Student: The target is an HPt domain-containing protein from Paracoccaceae.

Target sequence: MNVMQHSDIIARKIAEIRPRFLAELSVRLDRFDVLRDQIDTVADPGPLLDELMQGAHRNSGLAATLGFHELGQLSHRAELAIRDHRATARPRPTSDLLDLIDDLLGEMALILQD

Starting nanobody, numbered sequentially: QVQLVESGGGSVQAGGSLRLSCAASGSISNIRYMAWFRQAPGKGREGVAVIRRNGSYADAVKGRFTISQDNAKNTLYLQMNSLKPEDTAMYYCAASPGYPSSNFDKLQLLMSYWGQGTQVTVSS

The two are predicted to dock like this:
Amino acid sequence: MNVMQHSDIIARKIAEIRPRFLAELSVRLDRFDVLRDQIDTVADPGPLLDELMQGAHRNSGLAATLGFHELGQLSHRAELAIRDHRATARPRPTSDLLDLIDDLLGEMALILQD
Amino acid sequence: QVQLVESGGGSVQAGGSLRLSCAASGSISNIRYMAWFRQAPGKGREGVAVIRRNGSYADAVKGRFTISQDNAKNTLYLQMNSLKPEDTAMYYCAASPGYPSSNFDKLQLLMSYWGQGTQVTVSS
């Protein structure tokens, strides 16, 4: 009788979803790069920030499960900071918000360097 | 190929000022950001300042150093004021086509090009 341990089931699940997560992360980083550059030039960056927020939310869903804890933390922080910014009347993100977005993009890039 | 050349180092007494320059040349159209790092004798290389739109700084230099750039000349600057003996180090310019990080340990891993360094010596 072949009975799998709870830890073996979890490890197999992670091995199944990790390659897909990384492939999606790579595509998302390419899109984030375009959005980040456009924020510098457009009159109303709000829709661009909304798309970044949605993508950051998707990062958070599996990051902790896959052991990408810093990615999860940065993604959650960026999501909340964008939401809070969008609730104000200010169209332009602050330099602190842009730095946080850049930190997120950098973490995505570090994960994908391998 | 990107070449980075630092200049402006030298010896100065504590409380003094120096202005470092880093000239970038070669295939620079893909460079997204540049940064300054330093390495004191017997220590690891540590981040000092990074710029994309605004400067971010290590705690040890906040309020004393200012990073800036001149896009027309492809030159990065570090204005160093109120220098302390602890600022004595080889200062390196670095550049990347990738994404910046305000975490300087991560930023160092993201840099693609490095200069040869310029020595700053601050005597008490």

Tutor: All structures and binding changes here are computed, not measured, and reflect how a prediction model rates each variant's interface.

Student: What does R53→Y/Y99→R/L110→Q do to the nanobody?

Tutor: Computed binding goes down sharply, and no reliable pose emerges. In the starting design, R53 in CDR2 pairs with target D40. In CDR3, Y99 lies against target L29, D33, L105 and A109 and hydrogen-bonds to D33, while L110 meets the target's own L110. Losing a salt bridge and nonpolar packing together may explain the drop.

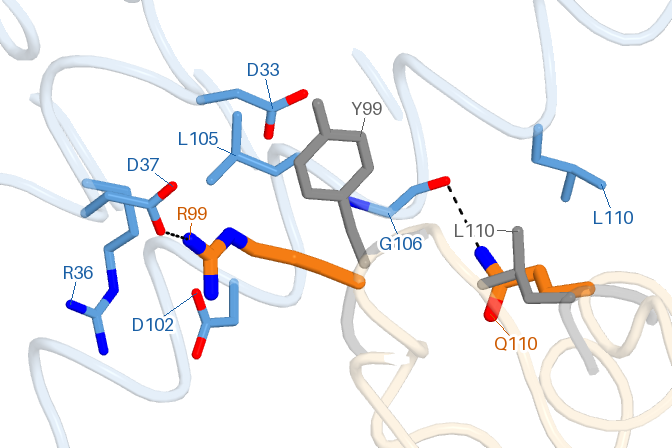
Y99→R and L110→Q near target D33, L105 and L110, with old side chains gray, new ones orange and target residues blue. The close-ups each come from a single predicted structure, whose polar contacts are dashed; the text follows the consensus of the predictions, so the two can differ.

Student: And P100→M alone?

Tutor: This variant is expected to be a much stronger binder and becomes the parent sequence, the base for further substitutions. Both side chains rest against target D102, so that contact doesn't explain the gain. Methionine may fit the surface better, or removing proline's rigid ring may let CDR3 settle.

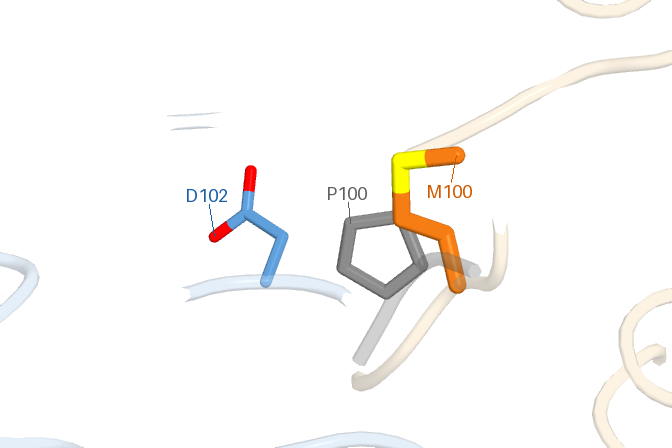
P100→M beside target D102.

Student: How about S102→N/K106→R/L109→N/L110→A?

Tutor: The predicted effect is strongly negative, with no dependable pose. In the parent's CDR3, S102 hydrogen-bonds to target D103, K106 forms salt bridges with target E70 and E107, and both leucines cover target L110. Arginine keeps the charge, but asparagine and alanine plausibly make poor covers for a greasy patch.

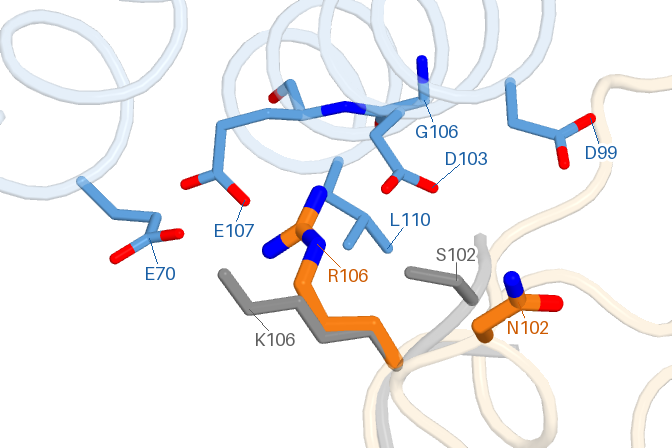
K106→R and S102→N, overlaid on the parent's pose, near target E70, D103 and E107.

Student: What about Y33→R/M100→R/L109→S?

Tutor: It is predicted to be very harmful, and the binder can't be placed reliably. Y33 in CDR1 only grazes target D102, whereas M100 packs against it and L109 against target L110. Added positive charge might seem to suit this acidic surface, but here it comes at the cost of two nonpolar side chains.

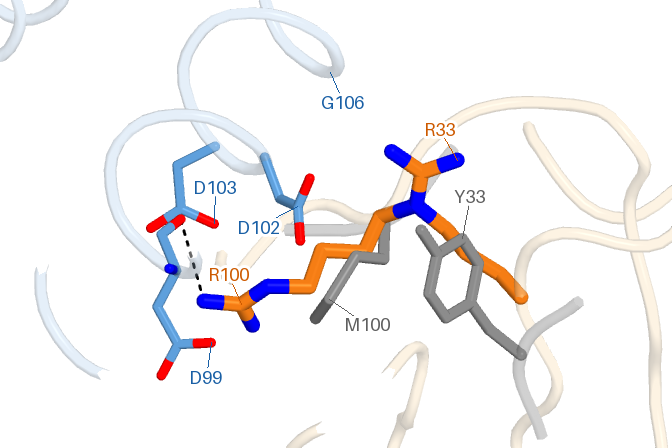
M100→R and Y33→R near target D99, D102 and D103.

Student: What happens with R32→Q/Y99→I/S101→D/S102→D?

Tutor: Computed binding falls steeply, leaving the pose uncertain. The binder gives up the salt bridge from R32 in CDR1 to target D37, along with Y99's ring and hydroxyl. The new aspartates also replace serines beside target D103, where like charges would probably repel.

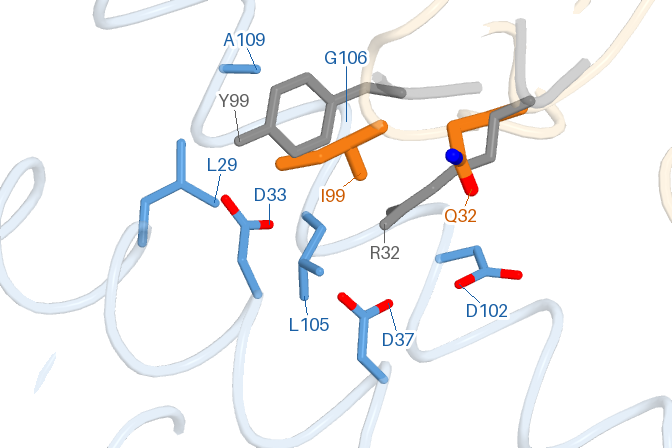
Y99→I and R32→Q, overlaid on the parent's pose, near target D33, D37 and L105.

Student: And R32→Y/Y99→M/K106→N/L109→E?

Tutor: We expect a far weaker binder, with no trustworthy pose. The charges that pair with target D37, E70 and E107 are gone, methionine can't reproduce Y99's hydrogen bond, and an acid replaces a leucine touching target L110. Any of these could contribute.

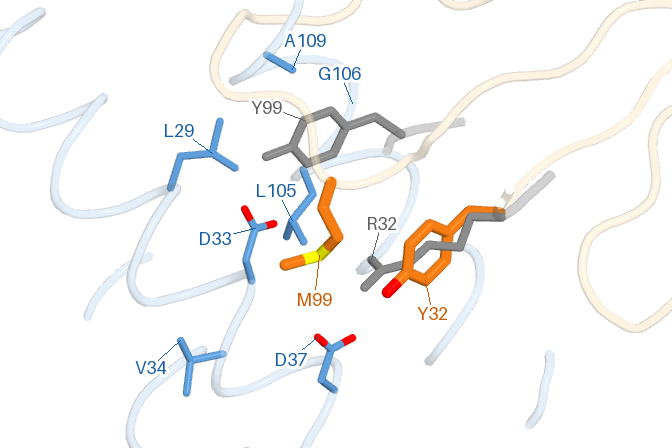
Y99→M and R32→Y, overlaid on the parent's pose, near target L29, D33 and D37.

Student: How does R32→G/R52→L/L109→Y/L110→A fare?

Tutor: Its predicted effect is heavily negative, and no clear pose is found. In the parent, R52 in CDR2 pairs with target D99 and D102, and R32 with target D37. Neither glycine nor leucine can offset those acids, and the two leucines over target L110 change shape as well.

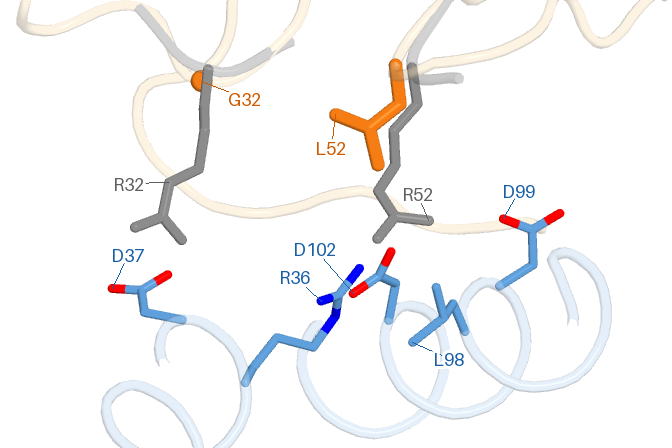
R52→L and R32→G, overlaid on the parent's pose, near target D37, D99 and D102.

Student: What about Y33→R/S56→Y/G98→R/S101→G?

Tutor: Computed binding goes up, and this becomes the parent sequence, with M100 retained. R33 turns a marginal contact with target D102 into a salt bridge, despite lying near the positive target R36. In CDR3, G98 had no stable contact, but R98 pairs with target D33 and packs against target L29 and A109. Where S101 brushed target D103, G101 makes a backbone-to-backbone hydrogen bond with target D102. Position 56 has no lasting contact either way.

Y99 also shifts from target L29 and A109 toward R36 and D37. The new salt bridges are a plausible reason for the gain, though no substitution is isolated. Y33→R also appeared with M100→R/L109→S, so that loss may have come from its companions.

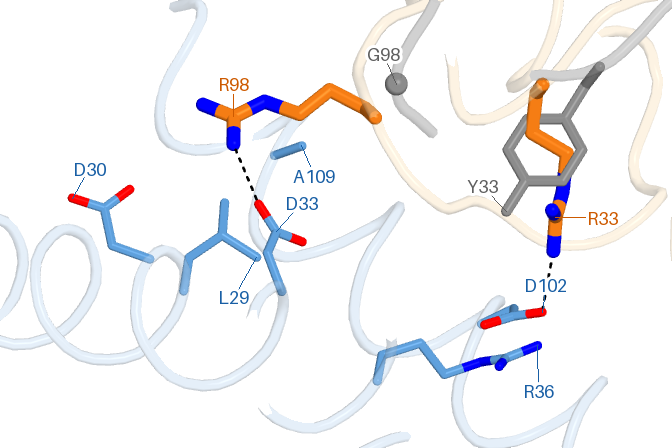
G98→R and Y33→R near target D33, R36, D102 and A109.

Student: What does R32→Q/L109→W/L110→S do?

Tutor: The variant is expected to be a much weaker binder, and its pose changes. R32 had paired with target D33 and D37, while Q32 only skims target G106, A109 and L110. Neither W109 nor S110 holds the leucines' contacts around target L110. Losing both anchors may be what displaces the binder.

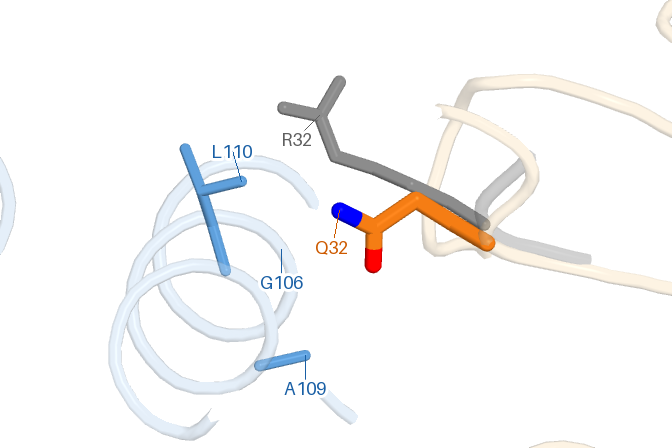
R32→Q near target G106, A109 and L110, with the parent overlaid on the new pose.

Student: And Y99→T by itself?

Tutor: That is predicted to be very harmful. Y99 packs against target D33, R36, D37 and L105 and hydrogen-bonds to D37, whereas T99 touches target D102 and L105. Threonine has a hydroxyl too, but probably lacks the reach and broad face to span this site. As a lone substitution, it shows directly how much the prediction depends on this tyrosine.

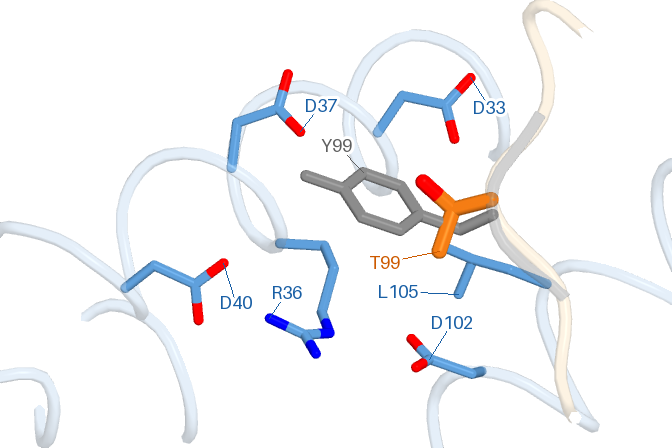
Y99→T among target D33, R36, D37, D102 and L105.

Student: How about R53→M/Y99→Q/G101→N?

Tutor: Computed binding drops a long way. M53 loses the hydrogen bond that R53 now makes to target S95, and Q99, like threonine, packs only against target D102 and L105. N101 trades the backbone bond to target D102 for hydrogen bonds to target D99 and D103, and binder S102 bonds to D103 too. These extra polar contacts apparently can't make up for the missing ring.

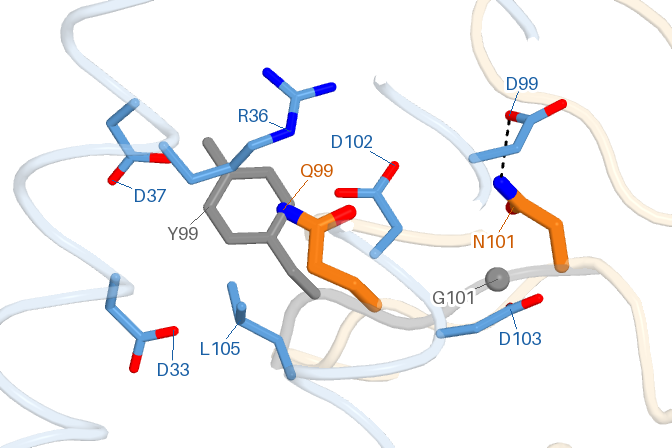
Y99→Q and G101→N near target D37, D99, D103 and L105.

Student: What comes of R32→K/R33→Q/L109→R?

Tutor: The predicted effect is negative. K32 keeps the salt bridge to target D37 but loses target D33, and Q33 gives up the pairing with target D102. R109 preserves leucine's packing on target L110 and its backbone hydrogen bond to target Q113. That points toward CDR1, where arginine's broad charged tip may bridge two acids better than lysine's.

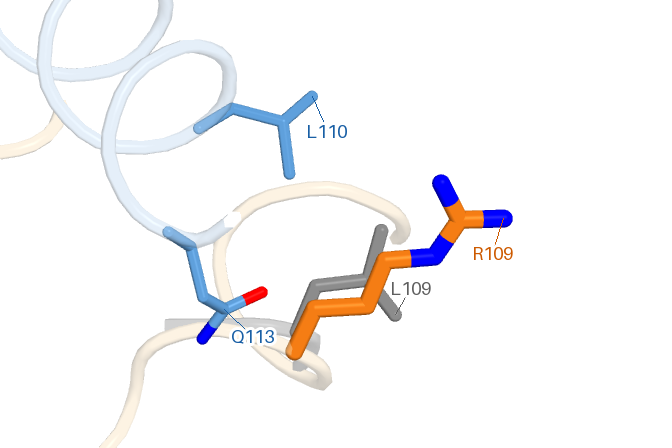
L109→R beside target L110 and Q113.

Student: And N54→Y/R98→K/Y99→D/L110→K?

Tutor: This should be a far weaker binder, with no reliable predicted pose. N54 in CDR2 scarcely reaches target S95, and K98 keeps the charge that pairs with target D33. Likelier culprits are an acid replacing Y99 beside target D33 and D37, and a charge replacing the leucine on target G106, A109 and L110.

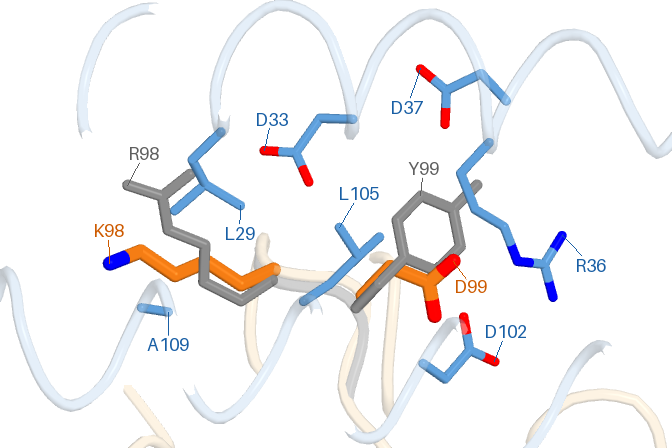
Y99→D and R98→K, overlaid on the parent's pose, near target D33, D37 and A109.

Student: What about R32→Y/R33→P/G101→R/L110→K?

Tutor: Computed binding plunges, and the placement is unresolved. CDR1 loses the arginines that pair with target D33, D37 and D102, and proline may distort its backbone. A bulky residue replaces G101 close against the target helix, while lysine again takes a nonpolar site. Their shares of the loss can't be separated.

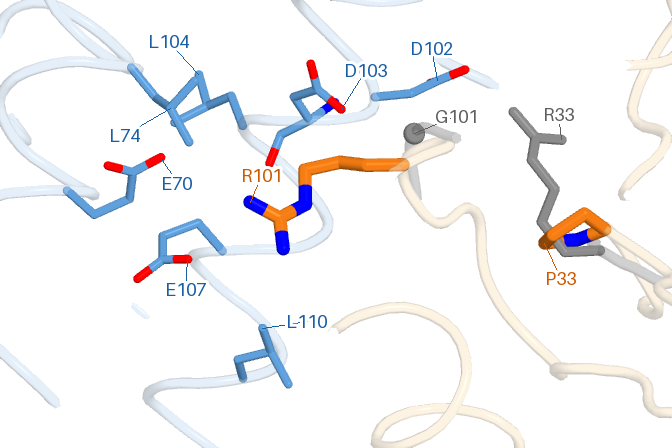
G101→R and R33→P, overlaid on the parent's pose, near target D102, D103 and E107.

Student: How does R98→N/Y99→L/L110→I do?

Tutor: It is predicted to be highly harmful. N98 still touches target A109 but loses the salt bridge to target D33. L99 packs against target R36 and D102, with no hydrogen bond to target D37. I110 keeps target L110 but lets go of G106 and A109. Binder R53 gains a salt bridge to target D40, yet the result suggests that shape matters at 99 and 110, beyond being nonpolar.

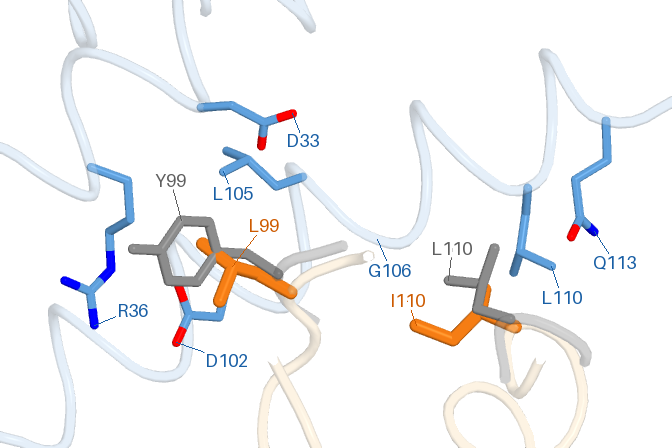
Y99→L and L110→I near target R36, D102, G106 and L110.

Student: And R52→Q/R98→F/L109→S?

Tutor: Computed binding is about unchanged, so the parent sequence stays. Q52 loses the salt bridges to target D99 and D102, F98 keeps target A109 but not D33, and S109 only brushes target L110 and Q113. Meanwhile, Y99 gains hydrogen bonds to the backbone of target D37 and G106, which may compensate. So R52, R98 and L109 appear replaceable, at least in this combination.

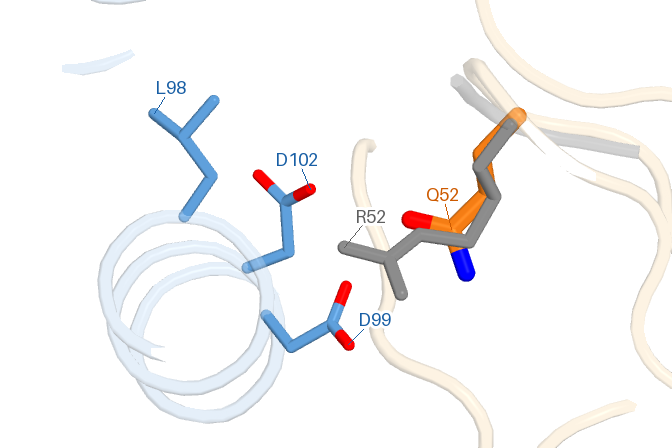
R52→Q near target L98, D99 and D102.

Student: What does R53→G/N103→D/M111→I do?

Tutor: The predicted effect is positive, and the variant becomes the parent sequence. G53 loses the hydrogen bond to target S95, and CDR3 positions 103 and 111 make no stable target contact before or after, so direct contacts don't explain it. Elsewhere, Y99 gains packing on target D102 and a backbone bond to target G106, and M100 packs against target D103, while G101 loses its backbone bond to target D102. The loops may be settling differently, but no single substitution can take credit.

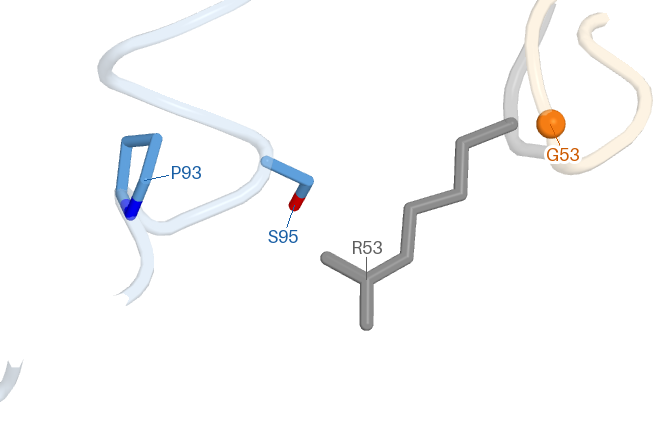
R53→G near target P93 and S95.

Student: Which design is best overall?

Tutor: That one, which carries Y33→R/R53→G/S56→Y/G98→R/P100→M/S101→G/N103→D/M111→I. It is expected to be a much stronger binder than the start, and its interface is predicted with confidence.

Final sequence: QVQLVESGGGSVQAGGSLRLSCAASGSISNIRRMAWFRQAPGKGREGVAVIRGNGYYADAVKGRFTISQDNAKNTLYLQMNSLKPEDTAMYYCAASPRYMGSDFDKLQLLISYWGQGTQVTVSS

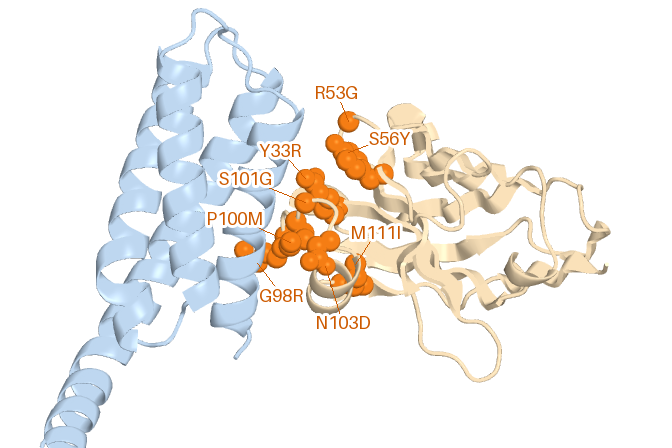
The final complex, with the target pale blue, the binder pale orange and side chains that differ from the start as orange spheres.

Student: So what does this target want from a binder?

Tutor: The predictions favor a CDR3 that packs against the target's helices, flanked by positive charges meeting its acids. The clearest evidence is for tyrosine at binder 99, spanning target R36, D37, D102 and L105, and for methionine over proline at 100.

With support only from combined substitutions, they also favor arginine at 32 for target D33 and D37, arginine at 33 for target D102, lysine at 106 for target E70 and E107, and leucine at 110 over target G106, A109 and L110. Glycine suits 101, where the backbone bonds to the target. R52, R98 and L109 add contacts but seem more negotiable, and 53 needs no side chain.

Avoid replacing Y99, stripping the CDR1 arginines, putting small or polar residues at 110, or facing the target's aspartates with more acids. Added positive charge seems useful where it finds a partner without sacrificing that central packing.